Engineer: The target is 50S ribosomal protein L17 from an unclassified member of the Parcubacteria group. Its sequence is: MRHRRAKFTLSRTPAERRALARKLGIALITHGKIATTPARAQFVRQFVEPLVTTAKANTLTSRRRLIAALGNRQAAALLLKRADAYRSRPGGYTRMTRLPTHRSGDHAPQVLIEFV

The starting binder is an antibody Fv: VH: QVKLVESGGGVVQPGRSLRLSCEASGFDFEYYDMHWVRQAPGKGLEWVAVIGFEPDNYYYADSVKGRFTISRDNSKNTVFMQMDSLRAEDTAVYYCHRYELYSDPYDDYWGQGTLVTVSS VL: DIQMTQSPSTLSASVGDRVTITCRASQSIGSDLAWYQQKAGKAPKLLIYKASSLQSGVPSRFSGSGSETDFTLTISSLQPDDVATYYCQQQKQLPLTFGQGTKVEIK

Computed backbone of the complex, before any changes:
Amino acid sequence: MRHRRAKFTLSRTPAERRALARKLGIALITHGKIATTPARAQFVRQFVEPLVTTAKANTLTSRRRLIAALGNRQAAALLLKRADAYRSRPGGYTRMTRLPTHRSGDHAPQVLIEFV
Amino acid sequence: QVKLVESGGGVVQPGRSLRLSCEASGFDFEYYDMHWVRQAPGKGLEWVAVIGFEPDNYYYADSVKGRFTISRDNSKNTVFMQMDSLRAEDTAVYYCHRYELYSDPYDDYWGQGTLVTVSS
Amino acid sequence: DIQMTQSPSTLSASVGDRVTITCRASQSIGSDLAWYQQKAGKAPKLLIYKASSLQSGVPSRFSGSGSETDFTLTISSLQPDDVATYYCQQQKQLPLTFGQGTKVEIK
């Protein structure tokens, strides 16, 4: 199924979009930054930024919500640790940067998304 | 503990093919980029290829592009390298390397290598 | 592609000597440089990442410095255990590239 406005590779079922969001989100949380396509970078940003806000509360309820959203206890624990640095920041926890232009014949990522 | 084990090396004639495997354990393999690095006997290290945690992201050194194909199977925790049209200059020990180009926590892990010999 | 030129190719020194190995990039790589140690018959071992950060478990006699195009690995007091070949690698962009290596020996 293709979303009407999606010119990018994100035309997927709700379940497939949830799985993609989880995979990208867990990788971003685990590594602190990932390189991917512009569409996937924006998609994971929209998924992860609210989770940082949830993690800042640092309660049993917030931990349970993170585990449910990510489907991964290790990633939830890592995000709780990261969120500690953002207690006085109201938002904008990630940054997107363009990567150098690649020559043809390879299939390399174009955008770096990272925690600030 | 992170462990990487390469296999599939051997002696082959020029123009033939081999498939290398690197089996991983001790980490959540599906979230990590995987690299191949090779070293010809008595020579330096040469980076060969990477496959991203997203398998549609990959890059090759010019010396192997069009002849080698990197792939992964997350259900087997394994990265592969299909090596076609082998040449004498492909003779090397091939290392599997877990390295994240864009990681804040810096971790770096190597296998012990598998020897590929291409000779007449 | 970013070329990495490493010198010297071979270095012979006495135990206790200060040893310096250099690595030059063909274009700026900021601080995205790693130093590897490789002993005969073994896989490479990371010593230094991000030009100057010491990897956990690496002796403090190892240090790295430099930025942009010119980088240095220093062994402040050479030990017998340091006999190995040393490689720099730029980690700024694909394809990743190594220097040619420096073989360190004790005379």

Where does it sit?

Analyst: Its heavy-chain loops cover the target's helix from Lys23 to His31, the neighbouring strands, Arg40 and the loop around His107. Every structure and binding outcome here comes from prediction, not measurement. Numbering is sequential along each chain and follows no antibody scheme.

Engineer: Would heavy-chain Phe53 to Tyr bind any differently from the starting design?

Analyst: Yes, far more weakly, by prediction. In CDR-H2, Phe53 rests against the target's Lys23, Leu24, Ala27 and Ile34, and its backbone hydrogen-bonds to Lys23. The tyrosine candidate has no reliable pose, but its added hydroxyl plausibly suits this mostly nonpolar patch poorly.

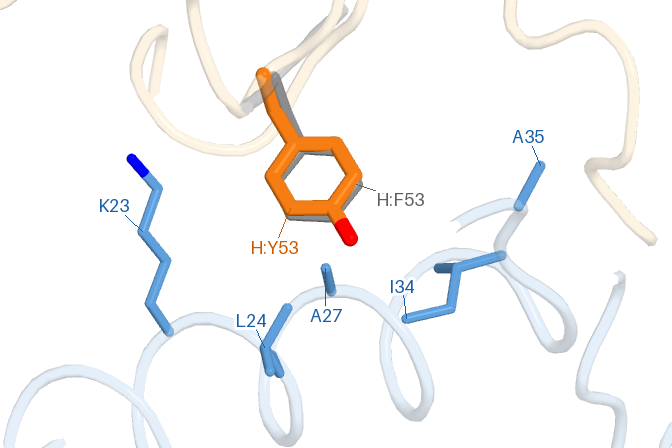
Heavy-chain Phe53 to Tyr, old side chain gray and new orange, with target Lys23, Leu24, Ala27 and Ile34 in blue. The close-ups each come from a single predicted structure, whose polar contacts are dashed; the description keeps to bonds found in a majority of the models.

Engineer: True or false: with heavy-chain Tyr31 to Trp, Phe53 to Tyr and Tyr58 to Trp, the antibody no longer binds as well as the start.

Analyst: True, predicted binding is far weaker. Originally, Tyr31 in CDR-H1 lies against target Lys23, Ile26 and Ala27, and Tyr58 in CDR-H2 against target His107. The new contacts are uncertain. Tyr53 is costly alone, so the tryptophans cannot be judged separately.

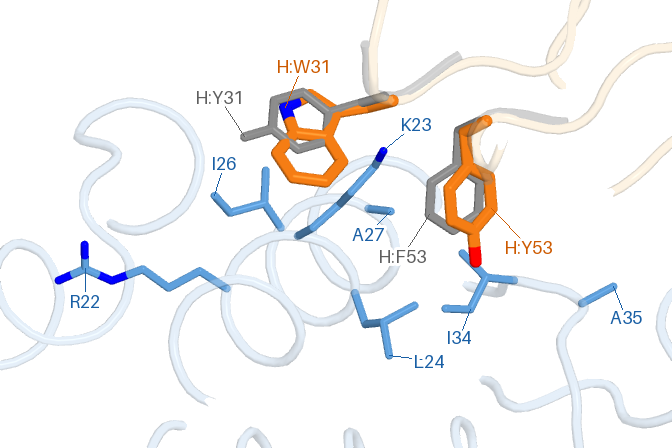
Heavy-chain Phe53 to Tyr and Tyr31 to Trp, overlaid on the earlier pose near target Lys23, Ile26, Ala27 and Ile34.

Engineer: Does heavy-chain Tyr102 to Leu compromise binding relative to the start?

Analyst: Yes, severely in the model. Tyr102 in CDR-H3 spans the target's Lys33, Ala35, Leu99 and Leu112. With leucine, the antibody cannot be placed confidently, which suggests that hydrophobicity alone does not replace the broad phenol ring.

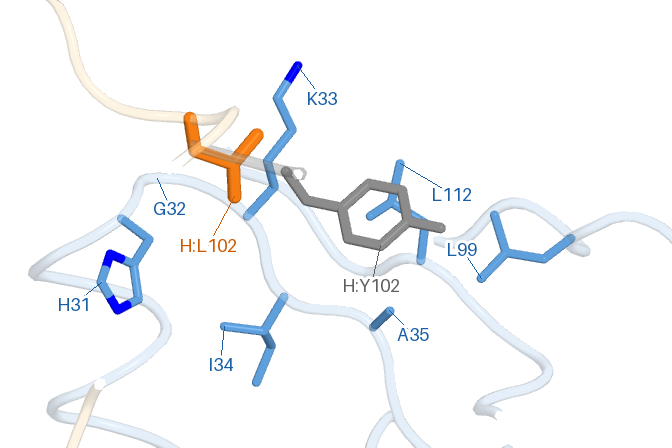
Heavy-chain Tyr102 to Leu, overlaid on the earlier pose near target Lys33, Ala35, Leu99 and Leu112.

Engineer: Would heavy-chain Asp28 to Thr, Tyr31 to Trp and Pro105 to Thr change binding from the start?

Analyst: Yes, it is predicted to be much weaker. Asp28 in CDR-H1 only grazes target Asn72 and Gln74, while Tyr31 lies along the helix and Pro105 in CDR-H3 meets target His31. Tryptophan may be too bulky, but no dependable pose emerges, and any of the three could contribute.

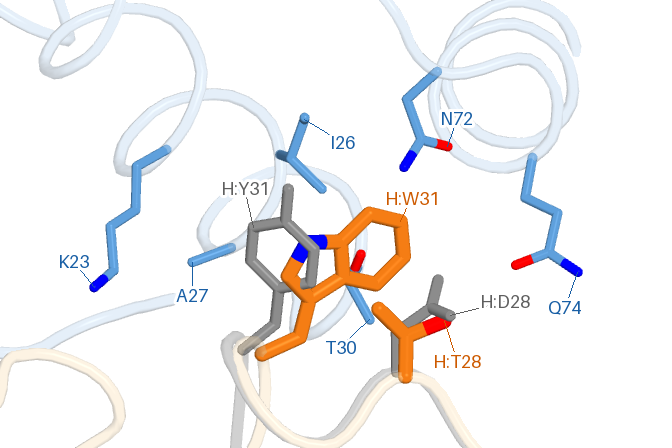
Heavy-chain Tyr31 to Trp and Asp28 to Thr, overlaid on the earlier pose near target Lys23, Ile26, Asn72 and Gln74.

Engineer: True or false: heavy-chain Asp104 to Phe binds less well than the start.

Analyst: True, and the computed loss is large. Asp104 in CDR-H3 forms a salt bridge with target Lys33 and a backbone-to-backbone hydrogen bond with target His31. Phenylalanine's placement is unresolved, but trading a small acid for an uncharged ring probably sacrifices a useful attraction.

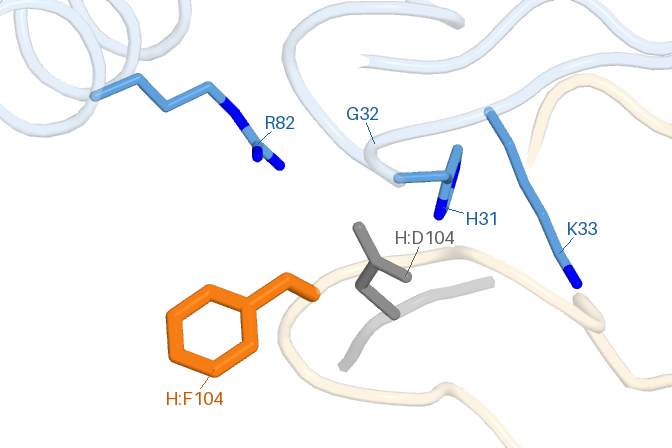
Heavy-chain Asp104 to Phe, with target His31, Gly32, Lys33 and Arg82.

Engineer: Do heavy-chain Phe53 to Tyr, Tyr58 to Asp and Pro105 to Phe compromise the starting design's binding?

Analyst: Yes, predicted binding falls sharply. The original residues meet the target's nonpolar patch, His107 and His31 respectively, and their replacements yield no trustworthy arrangement. Tyr53 could account for the loss by itself, leaving the effects of the other two unknown.

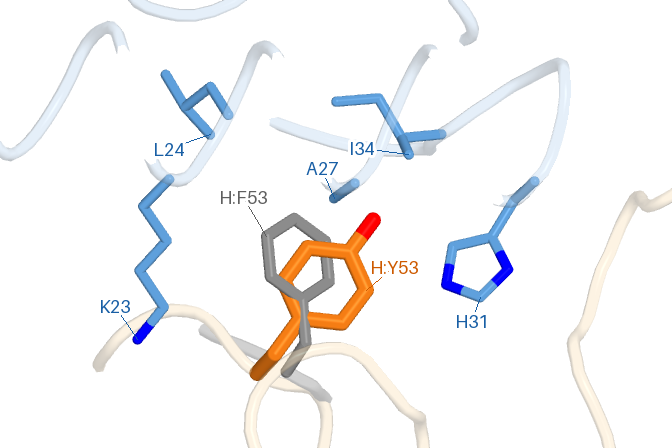
Heavy-chain Phe53 to Tyr, overlaid on the earlier pose near target Lys23, Leu24, Ala27 and Ile34.

Engineer: Would heavy-chain Tyr31 to Leu, Tyr59 to Ser and Tyr102 to Arg bind differently from the start?

Analyst: Yes, far more weakly in the prediction. Three contacting rings disappear, including Tyr59 in CDR-H2, which rests on target Asp106 and Ala108. Arginine might also be repelled by target Lys33, though the pose is too uncertain to tell and no substitution is isolated.

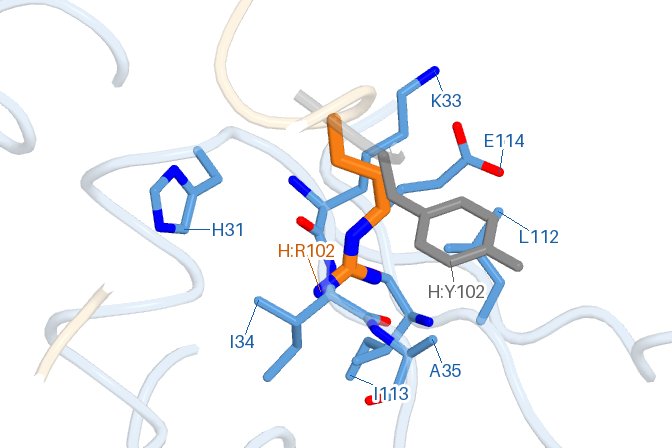
Heavy-chain Tyr102 to Arg, overlaid on the earlier pose near target Lys33, Ala35, Leu112 and Glu114.

Engineer: True or false: with heavy-chain Tyr58 to Leu, binding falls short of the start.

Analyst: True, it is predicted to fall far short. Tyr58 both packs against target His107 and pairs with its backbone, whereas leucine merely brushes it. Heavy-chain Tyr31 also loses target Ala27, and heavy-chain Asn57 loses target Pro109. The ring may help hold the two loops together.

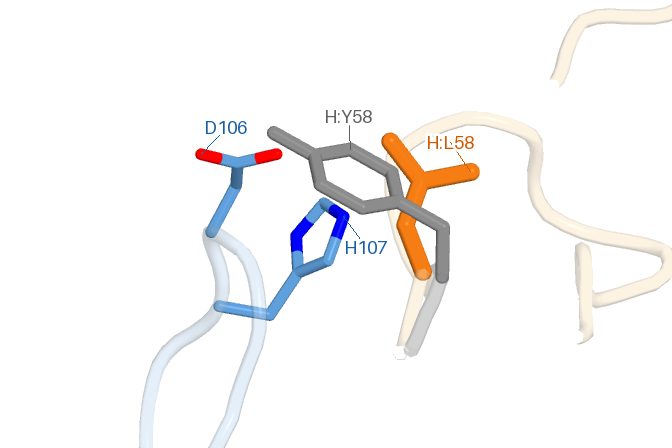
Heavy-chain Tyr58 to Leu, with target Asp106 and His107.

Engineer: Does heavy-chain Glu54 to Asp compromise binding relative to the start?

Analyst: Yes, modelled binding is weaker. Glu54 in CDR-H2 lies against target Leu24 and Arg40, hydrogen-bonds to target Thr36 and forms a salt bridge with that arginine. Aspartate keeps only the salt bridge. Being one methylene shorter, it apparently supplies the charge without the reach.

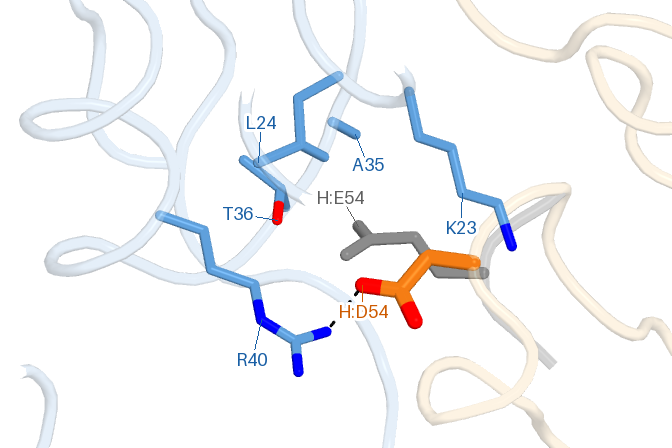
Heavy-chain Glu54 to Asp, with target Leu24, Thr36 and Arg40.

Engineer: Would heavy-chain Tyr102 to His bind any differently from the start?

Analyst: Yes, it is expected to bind much more weakly. No convincing pose replaces tyrosine's contacts with target Lys33, Ala35, Leu99 and Leu112. Histidine is aromatic but smaller and more polar. Taken with leucine, this suggests the surface favors a large ring with ample nonpolar area.

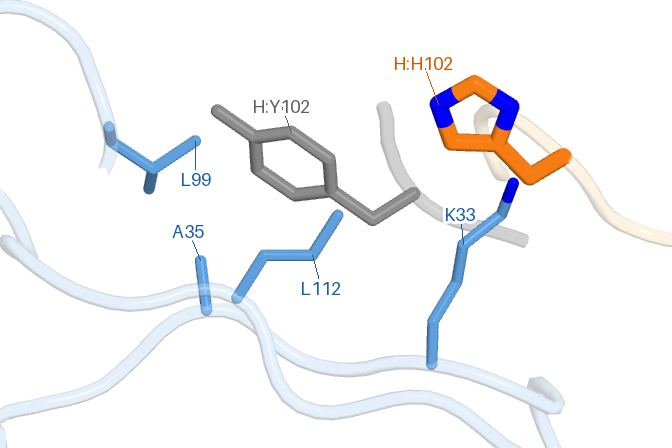
Heavy-chain Tyr102 to His, overlaid on the earlier pose near target Lys33, Ala35, Leu99 and Leu112.

Engineer: True or false: heavy-chain Tyr31 to Asp, Tyr59 to Lys and Asp104 to Leu leave binding poorer than at the start.

Analyst: True, far poorer by prediction. The candidate gives up rings on the target's helix and loop, plus the acid paired with target Lys33. Its own contacts cannot be established, so the loss cannot be divided among the three.

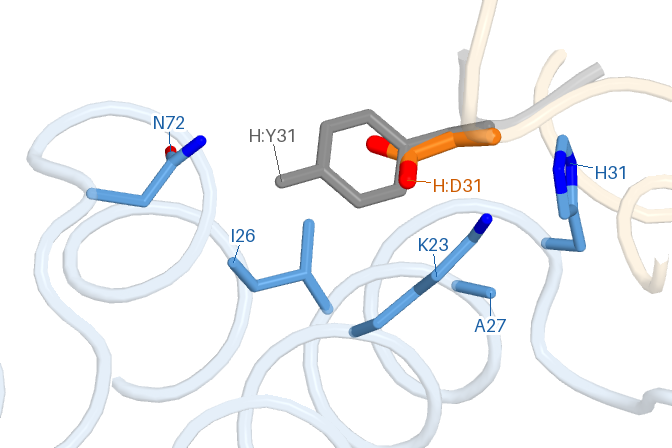
Heavy-chain Tyr31 to Asp, overlaid on the earlier pose near target Lys23, Ile26, Ala27 and His31.

Engineer: Do heavy-chain Glu54 to Asp, Tyr102 to Met and Asp104 to Ser compromise binding against the start?

Analyst: Yes, the predicted drop is large. Asp54 is already unfavorable alone, methionine lacks the ring that covers target Leu99 and Leu112, and serine has no charge for target Lys33. These costs may add up, although there is no reliable structure to confirm it.

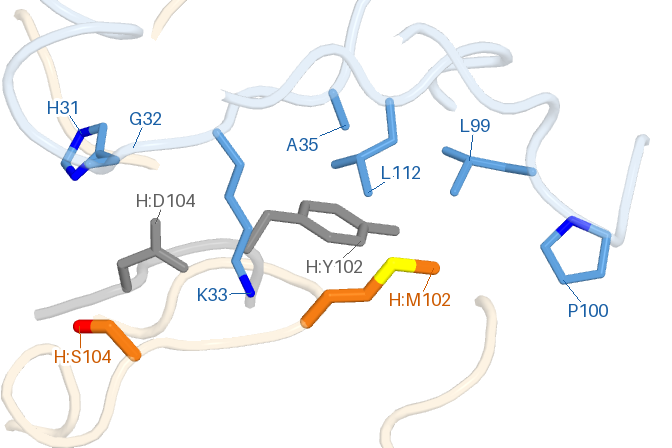
Heavy-chain Tyr102 to Met and Asp104 to Ser, with target His31, Lys33, Leu99 and Leu112.

Engineer: Would heavy-chain Tyr31 to Lys, Tyr102 to Gln and Asp104 to Ser alter binding from the start?

Analyst: Yes, computed binding is weaker. The antibody adopts a different pose, in which its residue 31 leaves the helix and makes a backbone hydrogen bond to target Arg95. Its Gln102 and Ser104 make no lasting contact, so the original hold around target Lys33 seems to be lost.

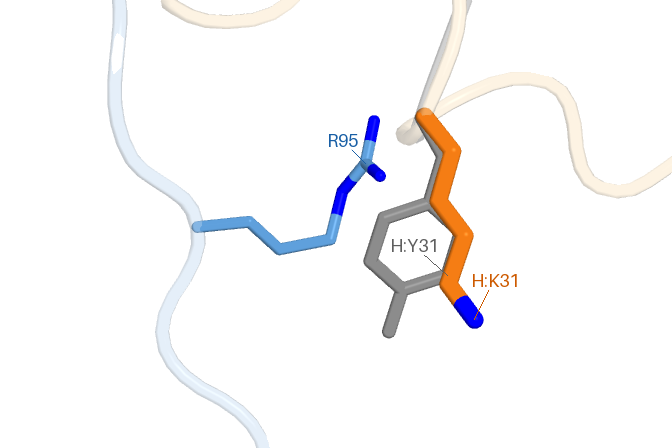
Heavy-chain Tyr31 to Lys near target Arg95, with the old binder overlaid on the new pose.

Engineer: True or false: with heavy-chain Glu100 to Gln, the antibody no longer binds as well as the start.

Analyst: False; it is predicted to bind better. Both versions of this CDR-H3 residue rest against target His31, while heavy-chain Tyr31 loses target Ala27 and heavy-chain Tyr102 loses target Ala35. The contacts do not explain the gain, though a neutral amide may be easier to bury than an acid. Gln100 is carried forward in the best design so far.

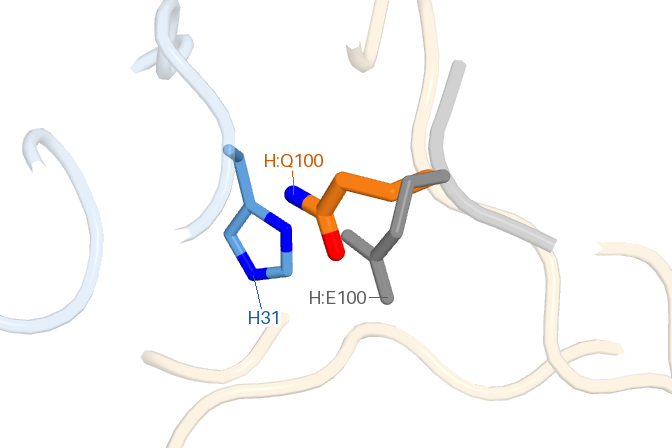
Heavy-chain Glu100 to Gln, with target His31.

Engineer: Does heavy-chain Tyr31 to Gln compromise binding relative to the best design so far?

Analyst: Yes, heavily in the prediction. Glutamine keeps the contact with target Ile26 and the backbone bond to target His31, and adds a hydrogen bond to target Ala27's backbone. However, both it and heavy-chain Phe53 lose their packing against target Lys23. Contacts gained elsewhere with target Ala35 and Pro100 apparently cannot compensate, so Tyr31 stays.

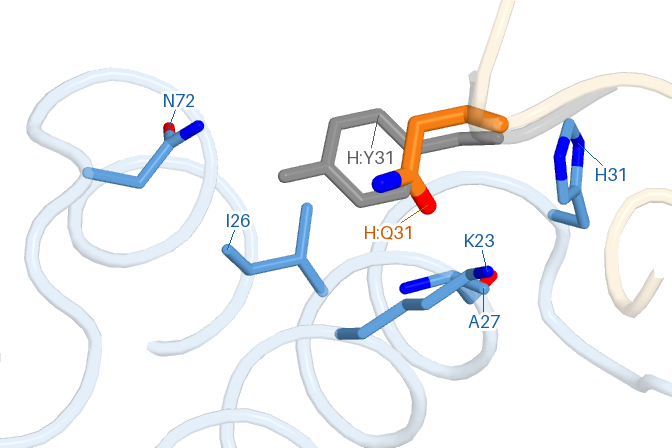
Heavy-chain Tyr31 to Gln, with target Lys23, Ile26, Ala27 and His31.

Engineer: Would heavy-chain Asp104 to Glu and Pro105 to Lys, with light-chain Gln91 to Arg, bind differently from the best design so far?

Analyst: Yes, more strongly by prediction, and all three are kept. In the Gln100 design, heavy-chain Asp104 makes only its backbone bond to target His31. Glutamate retains that, lies against target Gly32 and Lys33, and reaches a salt bridge with target Arg82. Heavy-chain residue 105 goes from no stable contact to grazing target Leu78, and light-chain residue 91, in CDR-L3, has none before or after. Heavy-chain Asn57 and Tyr58 also gain contacts along target Arg103 to Gly105. The longer acid is a plausible contributor, but no candidate isolates it.

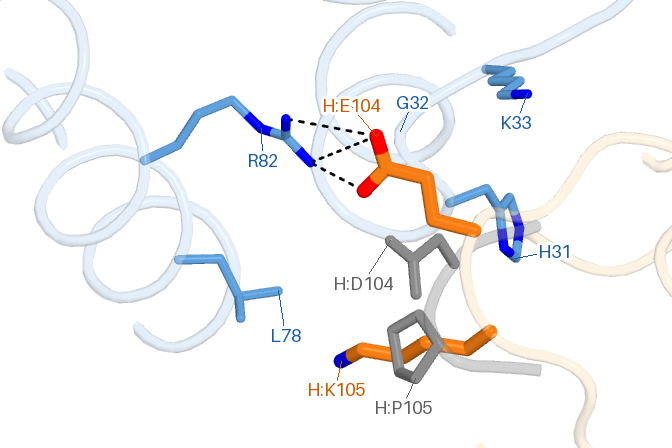
Heavy-chain Asp104 to Glu and Pro105 to Lys, with target His31, Gly32, Lys33, Leu78 and Arg82.

Engineer: Which design is best overall?

Analyst: The one combining heavy-chain Glu100 to Gln, Asp104 to Glu and Pro105 to Lys with light-chain Gln91 to Arg. It is predicted to bind far better than the start, with a confidently modelled interface. Its sequence is: VH: QVKLVESGGGVVQPGRSLRLSCEASGFDFEYYDMHWVRQAPGKGLEWVAVIGFEPDNYYYADSVKGRFTISRDNSKNTVFMQMDSLRAEDTAVYYCHRYQLYSEKYDDYWGQGTLVTVSS VL: DIQMTQSPSTLSASVGDRVTITCRASQSIGSDLAWYQQKAGKAPKLLIYKASSLQSGVPSRFSGSGSETDFTLTISSLQPDDVATYYCQQRKQLPLTFGQGTKVEIK

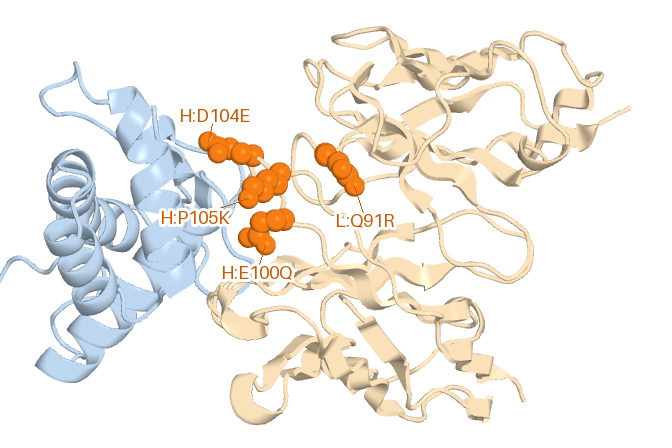
The whole final complex, target pale blue and binder pale orange, with side chains that differ from the start as orange spheres.

Engineer: What does this target want from a binder?

Analyst: The predictions favor an interface built on heavy-chain aromatics: Tyr31 along target Lys23 and Ile26, Phe53 on target Leu24, Ala27 and Ile34, Tyr58 against the target loop around Ser104, and Tyr102 over target Leu99 and Leu112. Every single substitution tried at those positions sharply lowers predicted binding.

Around them, the favored design has long acids, heavy-chain Glu54 for target Arg40 and heavy-chain Glu104 for target Arg82, although the latter is supported only alongside its two companion substitutions. Beside target His31, neutral heavy-chain Gln100 is preferred to glutamate.

On the heavy chain, the predictions argue against adding a hydroxyl at 53, shortening the acid at 54, putting a hydrophobic residue at 104, or exchanging the tyrosines at 31, 58 and 102 for smaller side chains, even when that brings a new hydrogen bond.